Biochemist: This site on a flowering-plant cysteine dioxygenase mixes strand backbone, greasy side chains and charges. How does a binder make up for the water it displaces from each?

The target: MWNPSPTAHSFPPSVLARRSEFRKRKLGLMPSAVRRLLDTCGEVFADGGAGIVPSSEDVDRIMSILDGIDASDVGLTPDMSYFRRGASRGTPVITYLPIRELEQFSMVIFCLPPSGVIPLHDHPGMTVFTKLLFGSMHIKSYDWVNVPQNLAELVNPLQPTSLPPGLRLAKVKRDAIFTAPCRTSVLYPEDGGNLHCFRARTCCAVLDVLGPPYSSARGRDCTYYHDRPYAWFPGGRGEPGSR

The starting minibinder: MKIKANQEMYEYLKKNGLVKEEDVEILSDEDEDEFLEEENVKFFFLYIFRDEDGNPIKRWEDL

Structural biologist: Every structure and outcome here is predicted, not measured. Each step changes the template, the best design so far.

Biochemist: Take L to R at position 46 and Y to W at 47, in the binder's interface strand. L46 sits among target L120, Y142 and W144; Y47 meets target P164 and H226. Is this predicted to bind better?

Structural biologist: No, far worse, with no reliable pose. Burying a charge in that hydrophobic pocket is probably costly, though tryptophan may contribute.

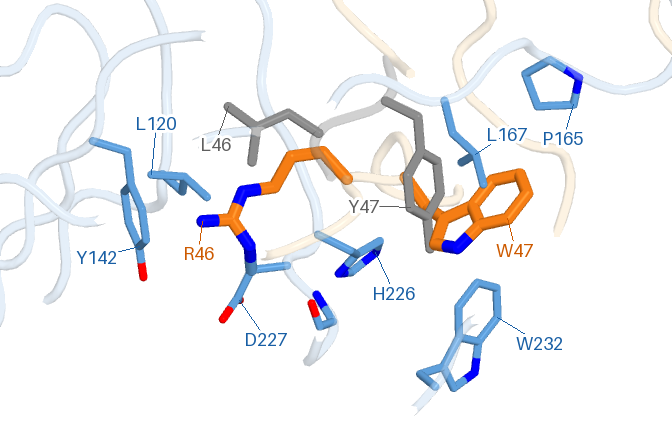
L to R at 46 and Y to W at 47, old side chains gray and new orange, with target residues including Y142 and H226 blue. Each close-up shows one of several predicted models, with close polar atoms joined by dashes; the text goes by what most predictions agree on, which may be fewer bonds.

Biochemist: Suppose we introduce N to T at position 16 and F to R at 45. Helical N16 has no steady partner; F45 touches target L167, L169 and Y230.

Structural biologist: Binding would probably weaken. The placement is uncertain, but arginine seems ill suited to those nonpolar neighbours.

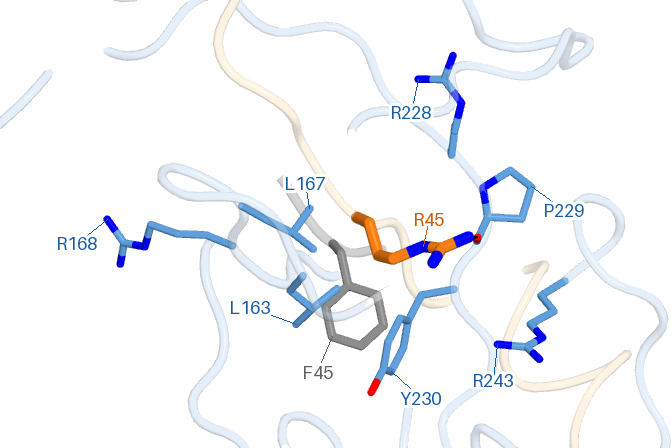
F to R at 45, with target L167, R168 and Y230.

Biochemist: How do L to F at position 36 and L to Y at 46 alter recognition? Helical L36 rests on target Y230, and L46 fills the pocket.

Structural biologist: Predicted recognition worsens greatly, and no convincing complex emerges. Tyrosine may be too bulky or polar there, though neither change is isolated.

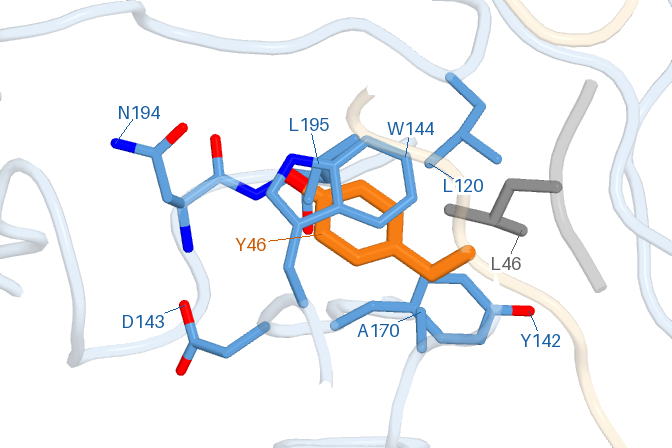
L to Y at 46, laid onto the template's pose, with target L120, Y142 and W144.

Biochemist: Give me a call on N to W at position 6 and L to W at 36. Loop residue N6 grazes target Y230, which L36 also contacts.

Structural biologist: Cut; modelled binding worsens. Two indoles might crowd that tyrosine, but there is no dependable pose to check.

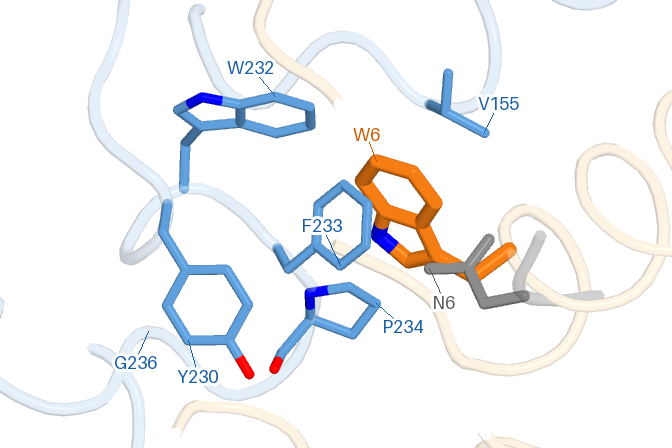
N to W at 6, with target Y230, F233 and G236.

Biochemist: Should I prioritize N to Y at position 16, K to V at 42 and E to L at 61? N16 lacks steady contacts, K42's backbone hydrogen-bonds to target V172, and loop residue E61 pairs with target R18.

Structural biologist: No, expected binding falls, with the geometry unresolved. Leucine cannot keep that salt bridge, which is one possible cause.

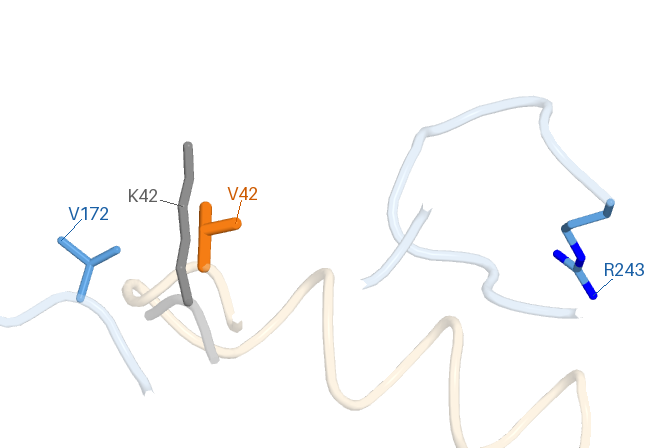
K to V at 42, with target V172 and R243.

Biochemist: Is Y to N at position 12 with E to I at 61 predicted to be better? Helical Y12 has no regular contact; E61 has its salt bridge.

Structural biologist: No, predicted worse, without a settled pose. The charge pair is again removed, and asparagine may also destabilize the helix.

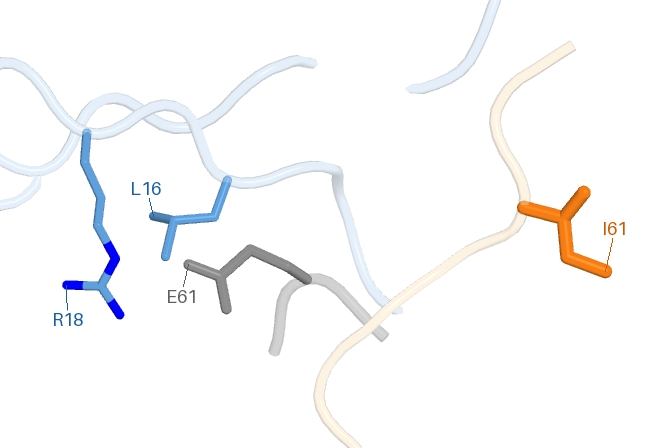
E to I at 61, laid onto the template's pose, with target L16 and R18.

Biochemist: Suppose we make Y to F at position 12 and F to G at 44. Y12 is unengaged, while strand residue F44 lies against target K140, Y142 and P229.

Structural biologist: Binding would likely improve, so this becomes the template. The binder shifts, F12 meets target L163 and F233, and G44 retains only the backbone bond to target A170. The new hydrophobic contact may outweigh the lost ring, but the effects aren't separated.

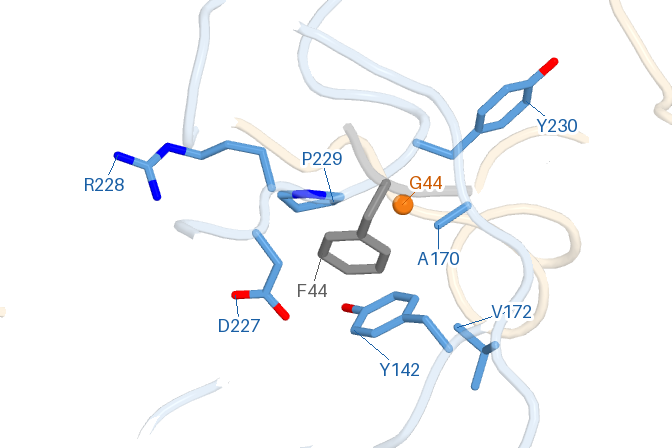
F to G at 44, with target Y142, A170 and P229.

Biochemist: What happens to recognition with E to D at position 8, L to A at 46 and Y to I at 47? Helical E8 brushes target G235, L46 occupies the pocket, and Y47 now hydrogen-bonds to target R228.

Structural biologist: It is predicted to worsen sharply, leaving no trustworthy pose. Alanine probably underfills the pocket, and isoleucine lacks tyrosine's ring and hydroxyl.

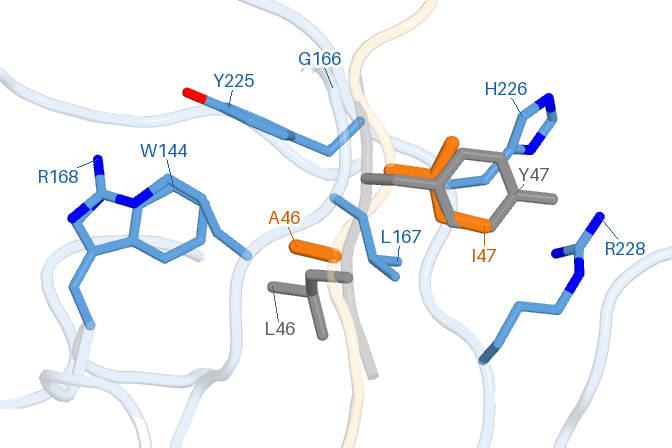
L to A at 46 and Y to I at 47, with target W144, H226 and R228.

Biochemist: Keep or cut E to F at position 32 with W to H at 60? Helical E32 pairs with target R237; loop residue W60 nestles against target I118, P119 and Y224.

Structural biologist: Keep; computed binding improves, giving a new template. F32 leans on target Y230, H60 has no stable contact, and binder R59 reaches target Y224. The added aromatic packing plausibly compensates for losing tryptophan.

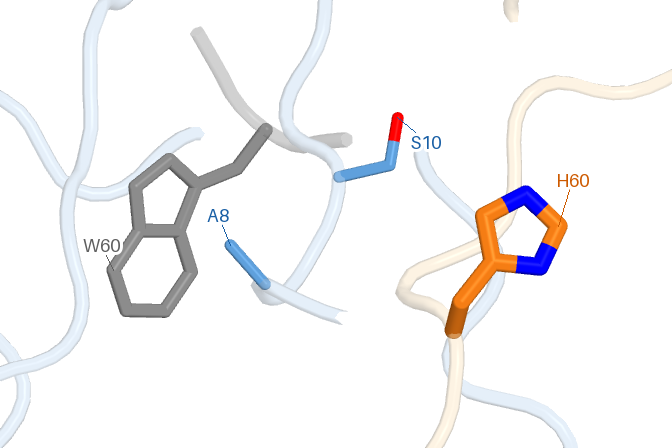
W to H at 60, the old binder laid onto the new pose, with target A8 and S10.

Biochemist: Should I prioritize G to F at position 44 with F to P at 49? G44 bonds to target A170. F49, just past the strand, touches target P12, Y225 and H226 and bonds to target Y224's backbone.

Structural biologist: No, predicted binding falls steeply. The pose moves and F44 regains its packing, but P49 loses target P12 and Y224. Proline, lacking both an amide hydrogen and an aromatic ring, is the likelier cause.

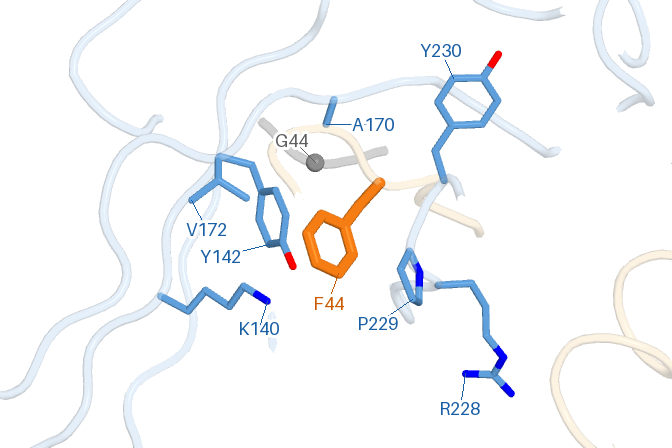
G to F at 44, with target K140, Y142 and P229.

Biochemist: Would L to V at position 13 with Y to G at 47 bind better? Helical L13 skims target Y230; Y47 covers target P164, L167 and R228.

Structural biologist: No, predicted far worse. In a shifted pose, V13 loses contact and G47 keeps only its backbone bond to target H226. That suggests strand pairing needs side-chain support.

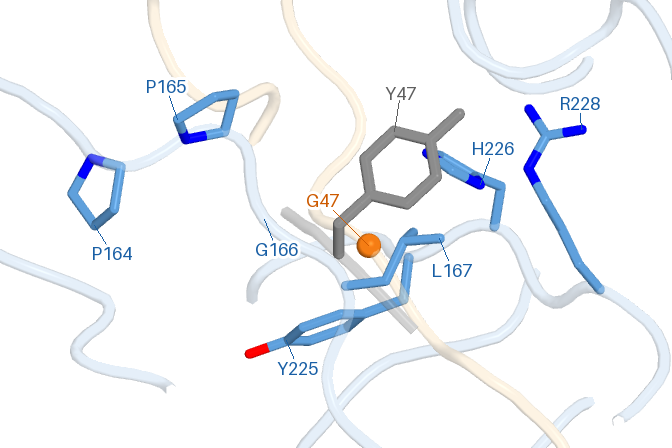
Y to G at 47, with target P164, L167 and H226.

Biochemist: Suppose we introduce I to V at position 3, K to A at 4 and N to D at 16. In the first strand, I3 touches target V145 and L169, and K4's backbone bonds to target Y230. N16 now meets target L163.

Structural biologist: Binding would probably weaken. V3 loses target V145 and binder K20 loses target P148, while A4 and D16 keep their partners. Reduced packing or a charge beside leucine could explain it.

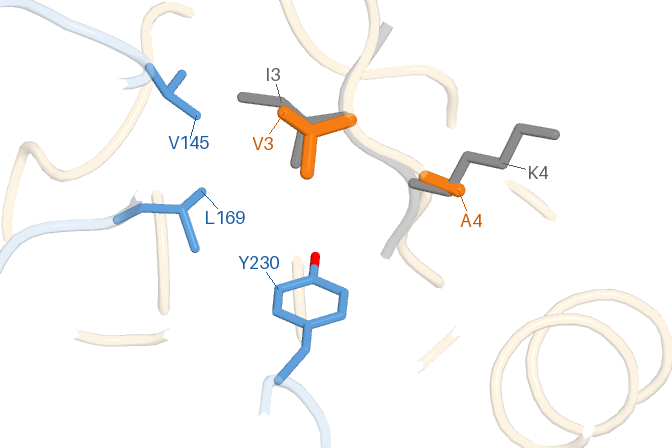
I to V at 3 and K to A at 4, with target V145, L169 and Y230.

Biochemist: How do F to Y at position 43 and F to P at 49 affect recognition? Strand residue F43 contacts target V145, K171 and Y230; F49 holds target Y224.

Structural biologist: Modelled recognition worsens greatly, with no clear placement. Proline is again suspect, although the added hydroxyl cannot be cleared.

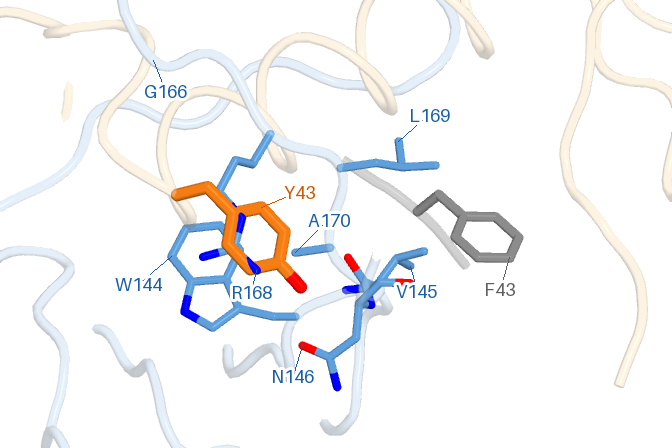
F to Y at 43, laid onto the template's pose, with target V145 and L169.

Biochemist: Your call on N to G at position 40, G to F at 44 and H to W at 60? Helical N40 and loop residue H60 lack steady partners; G44 offers only its backbone bond.

Structural biologist: Keep; predicted binding improves, and this becomes the template. G40 grazes target Y230, F44 covers target K140, Y142 and P229, and W60 settles against target V15, F110 and I118, with a backbone bond to target Y224. Both rings probably help bury surface, though no single change can claim the gain.

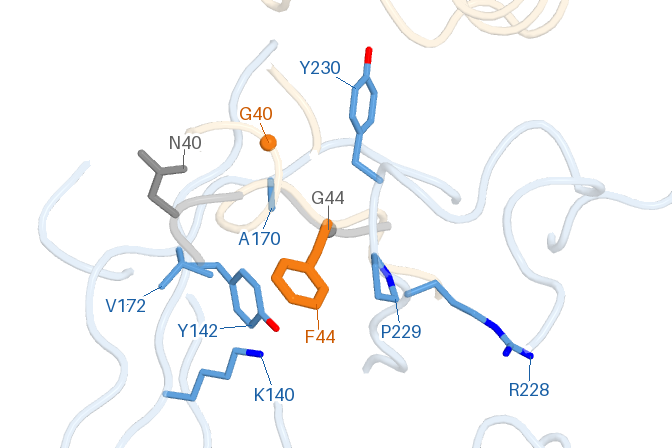
G to F at 44 and N to G at 40, with target K140, Y142 and Y230.

Biochemist: Should I prioritize F to V at position 43, L to Q at 46 and F to L at 49? F43 touches target V145 and L169, L46 fills the pocket, and F49 spans target P12 and Y224.

Structural biologist: No, expected binding drops sharply, and no credible pose remains. A polar amide in the pocket and two lost rings could all contribute.

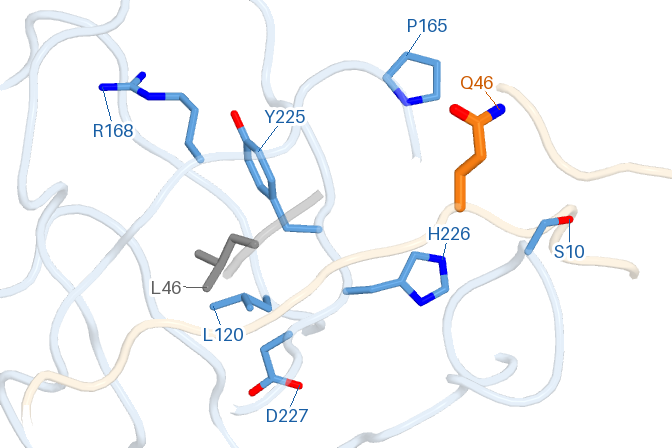
L to Q at 46, laid onto the template's pose, with target L120, Y225 and D227.

Biochemist: Which design comes out best overall?

Structural biologist: The current template: MKIKANQEMYEFLKKNGLVKEEDVEILSDEDFDEFLEEEGVKFFFLYIFRDEDGNPIKRWEDL

It ranks far above the start, with a confidently predicted interface. It carries Y to F at position 12, E to F at 32 and N to G at 40, with F44 and W60 back as they began.

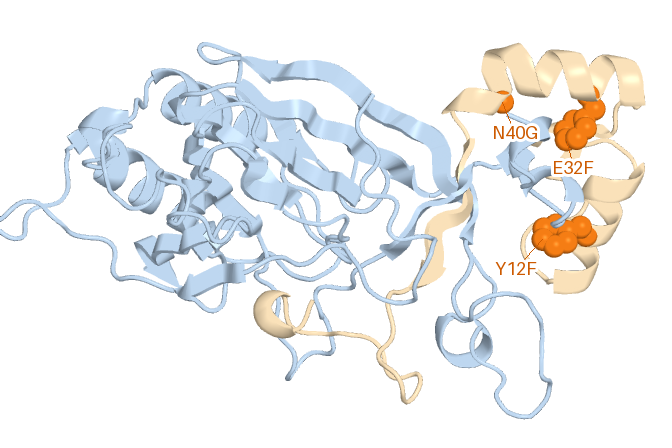
The final complex, target pale blue and binder pale orange, with side chains differing from the start as orange spheres.

Biochemist: So what does this target want?

Structural biologist: The predictions favor binder residues 42 to 49 pairing their backbone with two target strands, around R168 to V172 and Y224 to Y230. On that stretch they favor leucine at 46 and aromatics at 43, 45, 47 and 49. Phenylalanines at binder positions 12 and 32 extend the packing to target F233 and Y230. Binder F44 and W60 belong to the best combination, though each is absent from an improved variant.

Avoid charged, polar, bulky or tiny replacements at 46, arginine at 45, proline at 49 and loss of tyrosine at 47. Variants with aromatics at 36 or aliphatic residues at 61 also fare worse. Because the changes always come in groups, each preference remains an inference.